# Mutating an antibody Fv against a Bacteroidales DUF4248 protein

The starting design was an antibody Fv seated against helices and loops of a DUF4248 domain-containing protein from Bacteroidales. All structures and binding outcomes here were computed, and none was checked by experiment.

Target: MKNVIFKTRAYGWQELAILYAPDLTPESAAKRLTAWVNVNPALPQALKVVGWRKGQRVLTPLQVKTIVDYIGEP

Starting Fv: VH: QVQLVQSGAEVKKPGSSVKVSCKASGYIFILYGIHWVRQAPGQGLEWMGIIDLLDGKAYYNQRFKGRVTITADESTSTAYMELSSLRSEDTAVYYCARKAFPGGALDYWGQGTLVTVSS VL: DIVMTQTPLSLSVTPGQPASISCRSSQSLLLEEGIYALHWYLQKPGQSPQLLIYKASRRASGVPDRFSGSGSGTDFTLKISRVEAEDVGVYYCMQNLHNSSTFGQGTKLEIK

Co-folded model of the target and the binder:
């Protein structure tokens, strides 16, 4: 079995968002990712534990992994 | 349970307009995009456009040259597609479909709306 | 626009035999390593399309494991390991890159 696992590296917020929504503009994709993060009350708290701050434009690999663990791979 | 229920069939004359509705239920409407896809008799699927409900922006297949307007009413969880300056070649079944966020594909489709354009 | 080309356009298969459908794009559909903006749908006779495979290789919920997707860059394949009567219909690939989407022409699968 050959699966390519999504590699958790640092991403810009817009950069990650367009992987989830490649048919939107970067601005629209970013807004959608923000909405999906906020609709899950546990996810903003989990991101805070790993050092994320609201409005952060660049995510650490751990913050990216945290998002992926909650909403799924792009 | 996710459902997309479309308005009924329409018969239109060339040069007129049609507006097809797509009522969504079973999920949080603004968290997903809505695509419109049509299929002429005996033909394949043709993408028409998408609306992103968070910012109200729509993106269109340029083949329609501004004849398509896609809108939504958040208060009724309903998306709309309006096609103007109808021609006989616009006779088709029109589908709405929900775009999955984490998956990106069209995971739920409406039942389709037949629009017949004849003189 | 990104052009999506399917081959064959029509396929007649004896039940229990494998089937393979190719989809080629005019541009790379790569988003990130291992992530492609390529999806497969099945439209059974008289029905709306239904999602089969997304992101080139991921089966949608409820899709039997006899269906698999593979490929990269511009070349993608849908395989059915053993065709069953319920698999008849038209198969479409779709790309959703760069603020637009395009379907392939469709491949009609019939039972011999």
């Amino acid at each position: 079995m050959k699966n390519v696992i999504f590699k958790t590296r640092a991403y810009g917020w817009q950069e990650l968002a367009i992987l989830y929504a490649p048919d939107l503009t970067p601005e629209s994709a970013a807004k959608r990712l923000t909405a999906w993060v906020n609709v899950n009350p546990a996810l903003p708290q989990a991101l805070k534990v790993v050092g994320w701050r609201k409005g952060q434009r660049v995510l650490t690999p751990l913050q990216v992994k945290t998002i992926v663990d909650y909403i799924g791979e792009p | 349970q996710v459902q997309l229920v479309q308005s009924g069939a329409e018969v239109k004359k060339p040069g007129s307009s049609v507006k097809v509705s797509c009522k969504a239920s079973g999920y949080i409407f603004i968290l997903y995009g809505i695509h419109w896809v049509r299929q002429a008799p005996g033909q394949g699927l043709e993408w028409m456009g998408i609306i992103d409900l968070l910012d109200g922006k729509a993106y269109y297949n340029q083949r329609f040259k501004g004849r398509v307007t896609i809108t939504a009413d958040e208060s009724t969880s309903t998306a709309y597609m309006e096609l103007s300056s109808l021609r006989s070649e616009d006779t088709a079944v029109y589908y709405c479909a929900r775009k999955a966020f984490p998956g990106g594909a069209l995971d739920y489709w409406g039942q389709g709306t037949l629009v017949t354009v004849s003189s | 626009d990104i052009v999506m080309t399917q081959t064959p356009l029509s396929l007649s298969v004896t039940p229990g035999q494998p089937a393979s459908i190719s989809c080629r794009s005019s541009q790379s559909l790569l988003l990130e390593e291992g992530i492609y903006a390529l999806h497969w749908y099945l439209q059974k006779p008289g029905q709306s399309p239904q999602l089969l495979i997304y992101k080139a290789s991921r089966r949608a919920s409820g899709v039997p494991d006899r269906f698999s997707g593979s490929g990269s860059g511009t070349d993608f394949t849908l395989k059915i390991s053993r065709v069953e009567a319920e698999d008849v219909g038209v198969y479409y690939c779709m790309q959703n890159l760069h603020n637009s989407s395009t379907f392939g022409q469709g491949t009609k699968l019939e039972i011999k």

HC and LC mark the antibody's heavy and light chains, each numbered sequentially, and residues without a chain label belong to the target. HC L31 and HC F101 lay against target W36, while HC D52 and HC K99 formed salt bridges with R32 and D23, respectively. LC L31 rested on P22, and LC E32 paired with R9. Each round started from the parent sequence, meaning the best design so far.

## Round 1: HC F101I and LC R58Y

This pair came out far behind in the prediction and was dropped. HC F101 had nestled among Y20, R32, L33 and W36, and LC R58 had hydrogen-bonded to the P74 backbone. The variant could not be placed reliably. Losing the aromatic ring was a plausible cause, though the mutations were not separated.

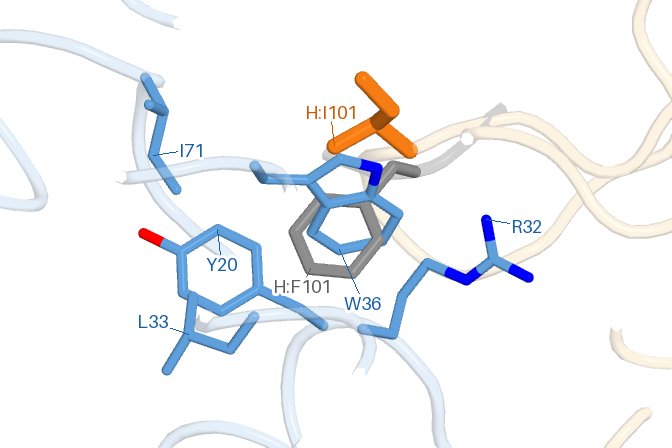
HC F101I near target Y20, R32, L33 and W36, with the old side chain gray, the new one orange and target residues blue. Throughout, dashed lines are the polar contacts of just the one model drawn; the text follows the consensus of the predictions, so the two can differ.

## Round 2: LC N99T

Predicted affinity was higher, and the mutation was kept. Asparagine had hydrogen-bonded to the D23 backbone, whereas threonine leaned on L24, which probably suited its methyl group. LC N96 picked up a hydrogen bond to D23, while LC E33 lost its salt bridge to K7.

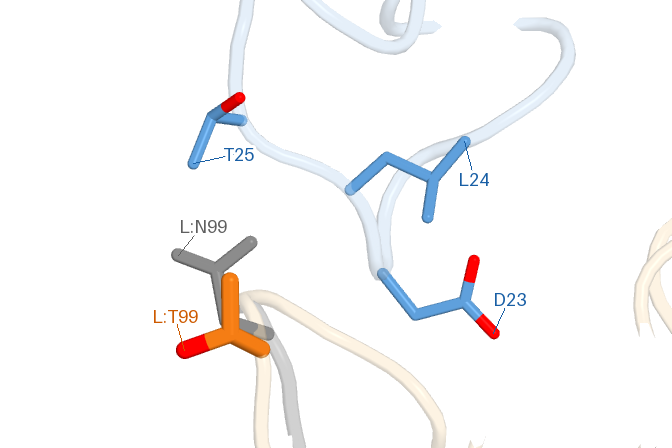
LC N99T beside target D23, L24 and T25.

## Round 3: HC I30R and HC K99R

The modelled interaction got stronger, and both mutations joined the parent sequence. HC R99 kept the D23 salt bridge despite sitting near positively charged R32, and HC position 30 lost its backbone hydrogen bond to R32. The benefit may have been indirect: HC G103 gained a backbone hydrogen bond with Y20 and LC R58 a salt bridge with E73, although some LC hydrogen bonds disappeared.

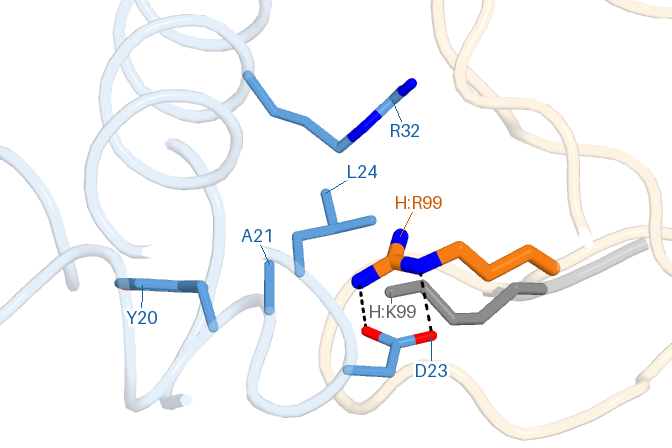
HC K99R with target Y20, D23 and R32.

## Round 4: LC R58M

Predicted affinity hardly moved, so the parent sequence stayed. Methionine gave up the E73 salt bridge and found no lasting partner, suggesting that this charge pair contributed little.

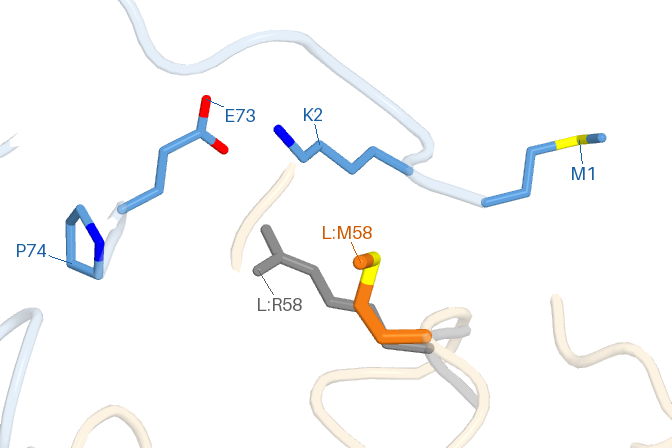
LC R58M near target E73 and P74.

## Round 5: LC G34R and LC K55Q

By the model, this variant was far less likely to bind, and it was discarded. LC position 34 only grazed V4 either way. LC K55 had rested on P74 and hydrogen-bonded to its backbone, but glutamine scarcely reached it, and LC E32 also lost hold of Y11. Lysine may have suited the target's chain end, although replacing a loop glycine could also have hurt.

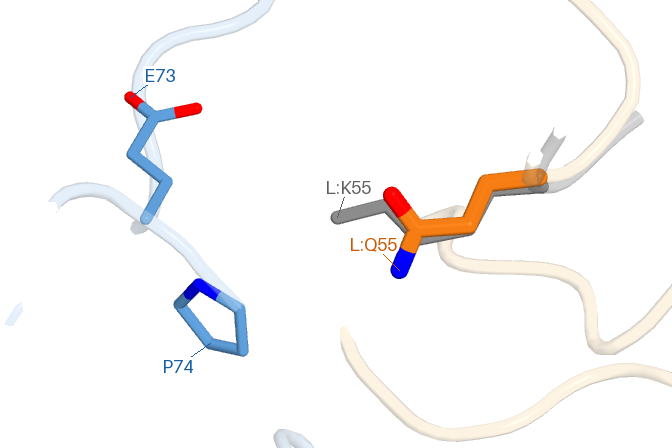
LC K55Q beside target E73 and P74.

## Round 6: HC G33V and HC G104A

Together these came out ahead in the prediction and were carried forward. Both glycines had made little contact, whereas HC V33 met L24 and HC A104 met P22. HC H35 gained a hydrogen bond and packing with D23, and HC R30 a backbone bond to R32, while HC G103 lost its bond to Y20. The small nonpolar additions likely filled spare room.

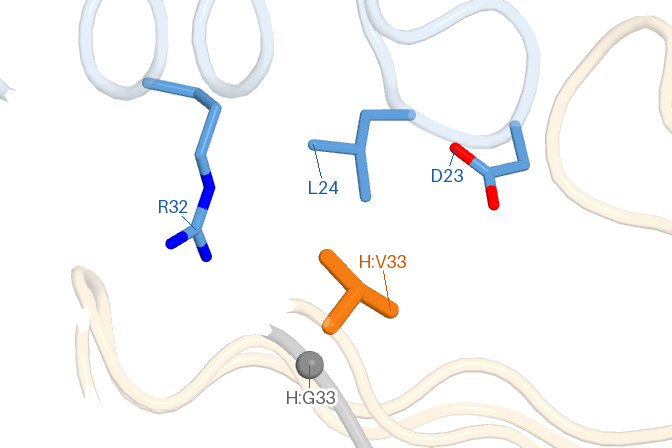
HC G33V with target D23, L24 and R32.

## Round 7: LC I35L

The modelled interaction was essentially unchanged, and isoleucine stayed. Both isomers lay against F6, which apparently accepted either branching pattern.

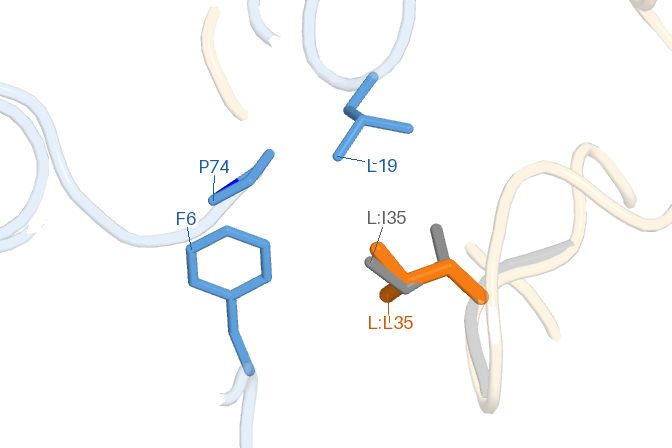
LC I35L near target F6, L19 and P74.

## Round 8: HC F101V and HC P102Y

Predicted affinity was much lower, and neither mutation was kept. HC F101 had contacted Y20, R32, L33, W36 and I71, but valine reached only W36. HC Y102 hydrogen-bonded to the I71 backbone but lost proline's contact with Y20. Taken with round 1, this suggested that a smaller, branched side chain could not replace the HC F101 ring, although neither round isolated it.

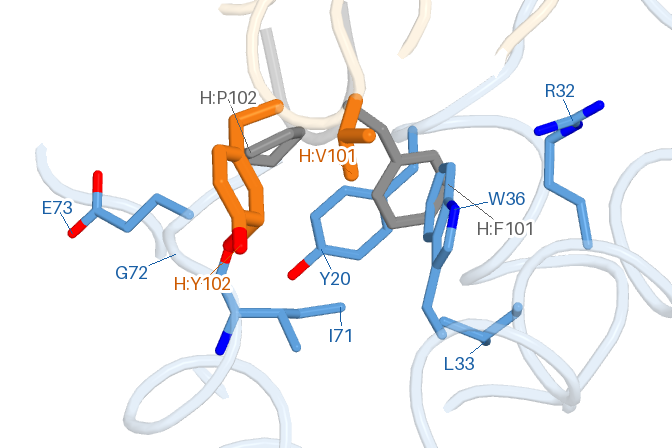
HC F101V and HC P102Y among target Y20, R32, L33, W36 and I71.

## Round 9: HC V33W and HC L53I

The modelled interaction got much weaker, so the pair was dropped. HC position 53 remained at the fringe of R32. Tryptophan reached A21 and R32 as well as L24, but HC H35 lost its hold on D23 and HC R30 its backbone bond to R32. The bulky ring may have crowded a space that fitted valine.

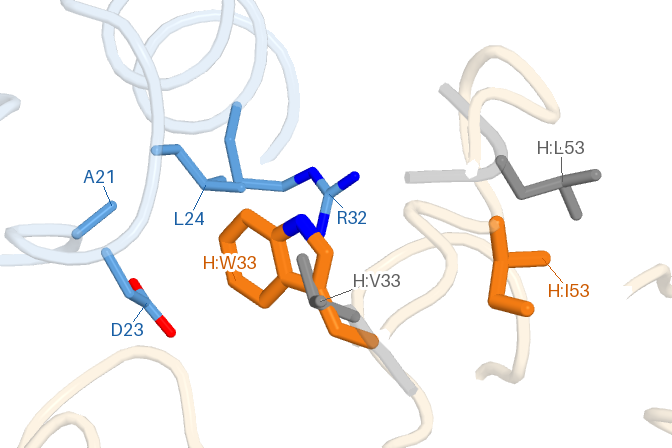
HC V33W and HC L53I with target A21, D23, L24 and R32.

## Round 10: HC L31W and HC D52V

This variant fell far behind in the prediction and was set aside. HC L31 had covered A35, W36 and V39 while making backbone hydrogen bonds to R32 and W36. HC D52 had touched L24 and paired with R32. No dependable placement emerged, so added bulk, lost charge or both could have been responsible.

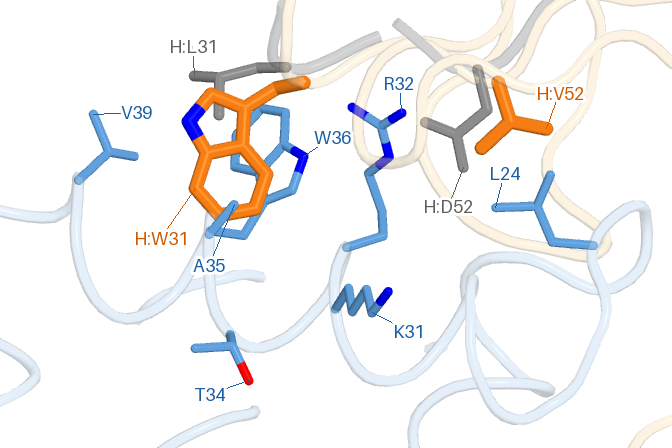
HC L31W and HC D52V overlaid on the earlier design's pose, near target L24, R32, A35, W36 and V39.

## Round 11: HC R99I and LC L97K

By the model, binding was about as likely as before, and the parent sequence stood. HC I99 lost the D23 salt bridge and the contact with A21, but also removed a positive charge near R32, so the effects may have cancelled. LC position 97 only brushed P22 in either form.

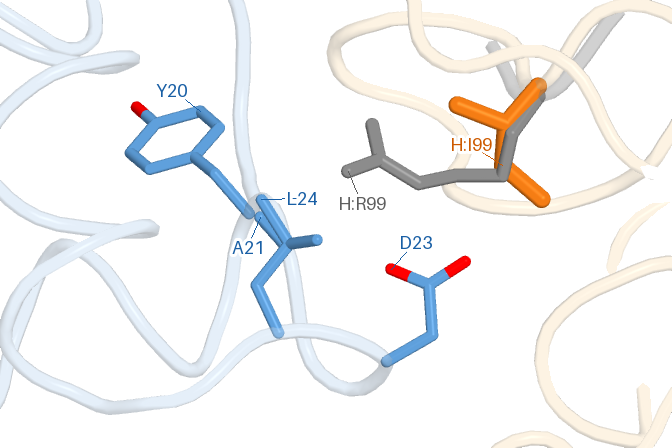
HC R99I beside target A21 and D23.

## Round 12: HC D55S and LC T99Q

These finished level with the parent sequence in the prediction and were not adopted. HC S55 lost the hydrogen bond to S28, while LC Q99 kept contact with L24, bonded to its backbone and reached T25. Those gains perhaps offset both the missing bond and reduced packing on D23 and A35.

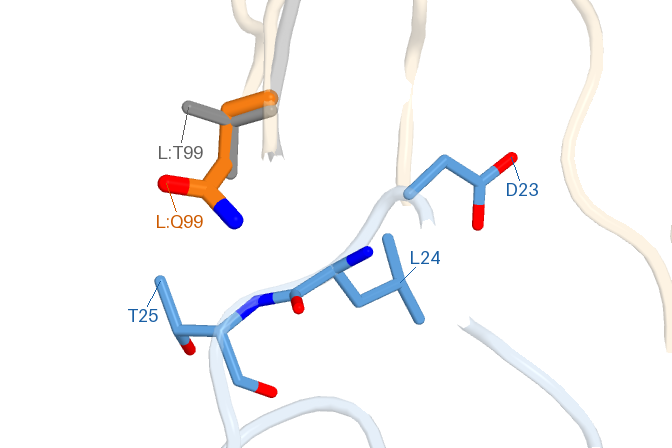
LC T99Q with target D23, L24 and T25.

## Round 13: HC I28L and LC L31R

Predicted affinity dropped sharply, and the pair was rejected. HC position 28 stayed marginal to V39. LC R31 kept leucine's contact with P22, bonded to its backbone and reached I18, while HC H35 lost packing on D23. These contacts did not explain so large a drop, though partly burying a charge was one possibility.

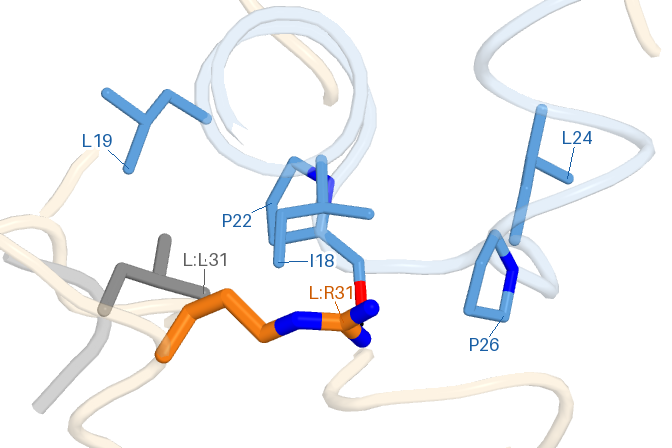
LC L31R near target I18, L19 and P22.

## Round 14: LC E32Q and LC R58Y

The modelled interaction held steady, leaving the parent sequence in place. LC Q32 stayed against Y11 and L19, traded the R9 salt bridge for a hydrogen bond to Y11, and removed a negative charge near E15, plausibly an even exchange. LC Y58 lost the P74 bond and merely skimmed I5. Its tolerance here pointed toward HC F101I as the problem in round 1.

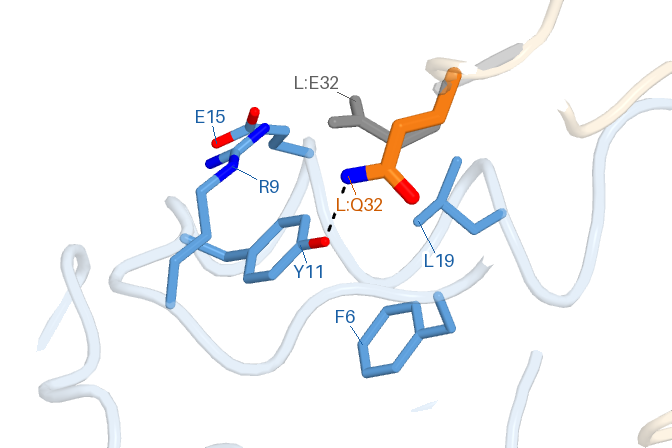
LC E32Q among target R9, Y11, E15 and L19.

## Round 15: HC R30Y and LC S57G

Predicted affinity was about the same, and neither mutation was retained. HC position 30 bonded to R32 through backbone, which tyrosine could do as well as arginine. LC position 57 had no persistent target contact before or after.

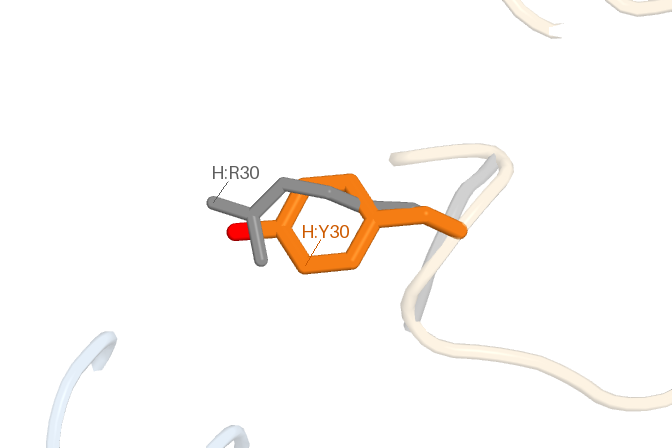
HC R30Y, with no target residue close enough to draw.

## Round 16: HC P102L and LC R58Q

The prediction was roughly a tie, so the parent sequence remained. HC L102 kept the contacts with Y20 and I71 and added G72, but neighbouring HC F101 slipped off L33. LC Q58 lost the P74 hydrogen bond, again suggesting that this arginine was dispensable.

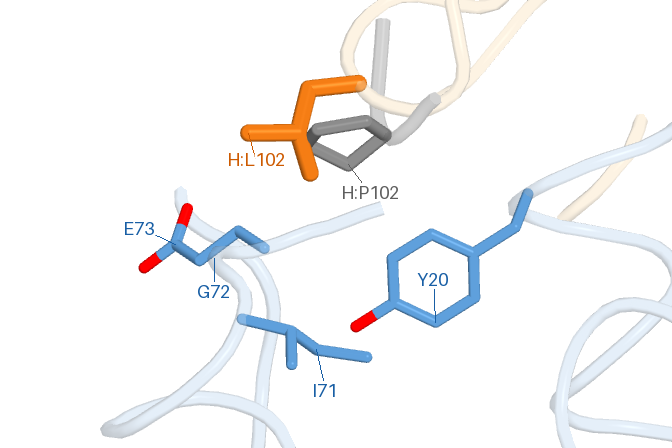
HC P102L beside target Y20, I71 and G72.

## Round 17: HC L54E and LC H98Y

This variant was about equally likely to bind, by the model, and was not kept. HC E54 contacted K31 in place of R32 and A35, perhaps balancing lost packing with a favorable charge. LC Y98 preserved the backbone-to-backbone hydrogen bond with P22, which did not involve the side chain.

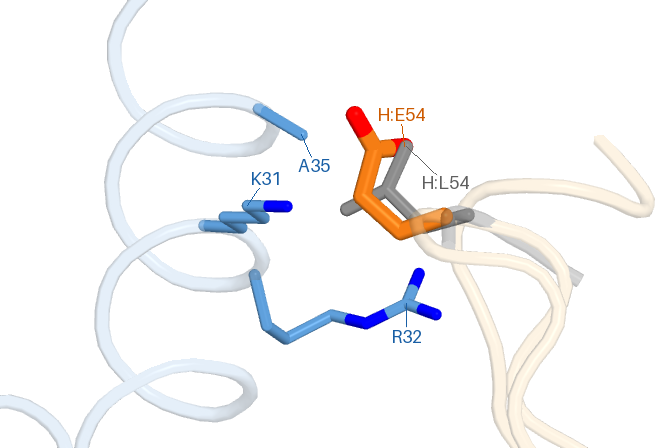
HC L54E near target K31, R32 and A35.

## The resulting design and what this target wants

The best design came from round 6 and carried HC I30R, HC G33V, HC K99R, HC G104A and LC N99T. It came out far ahead of the start in the prediction, with a confidently modelled interface.

Final Fv: VH: QVQLVQSGAEVKKPGSSVKVSCKASGYIFRLYVIHWVRQAPGQGLEWMGIIDLLDGKAYYNQRFKGRVTITADESTSTAYMELSSLRSEDTAVYYCARRAFPGAALDYWGQGTLVTVSS VL: DIVMTQTPLSLSVTPGQPASISCRSSQSLLLEEGIYALHWYLQKPGQSPQLLIYKASRRASGVPDRFSGSGSGTDFTLKISRVEAEDVGVYYCMQNLHTSSTFGQGTKLEIK

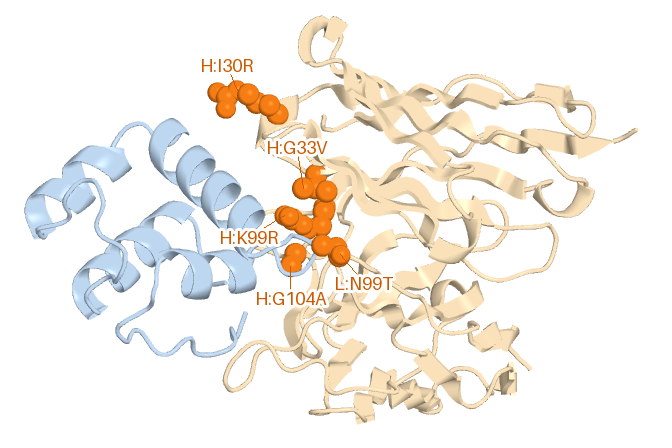
The whole final complex, with the target pale blue, the binder pale orange and side chains that differ from the start as orange spheres.

The predictions favored an aromatic ring at HC 101, where phenylalanine spanned the patch around Y20, L33, W36 and I71. They also favored keeping HC L31 against the W36 helix, acidic HC D52 opposite R32, nonpolar LC L31 on P22 and LC K55 at P74. All of these preferences were inferred from paired mutations.

Along the target's P22–L24 loop, the predictions favored modest side chains that fitted closely: HC V33 and HC A104, introduced together, and LC T99, with HC H35 hydrogen-bonding to D23. LC 58 tolerated varied replacements, and the salt bridges to R9, D23 and E73 could each be lost in variants with little predicted change.

The changes to avoid, as far as paired mutations could show, were shrinking HC F101, putting tryptophan at HC 31 or HC 33, removing the charge at HC 52 or LC 55, and placing arginine at LC 31 or LC 34. Extra contacts from a larger side chain did not by themselves raise predicted affinity.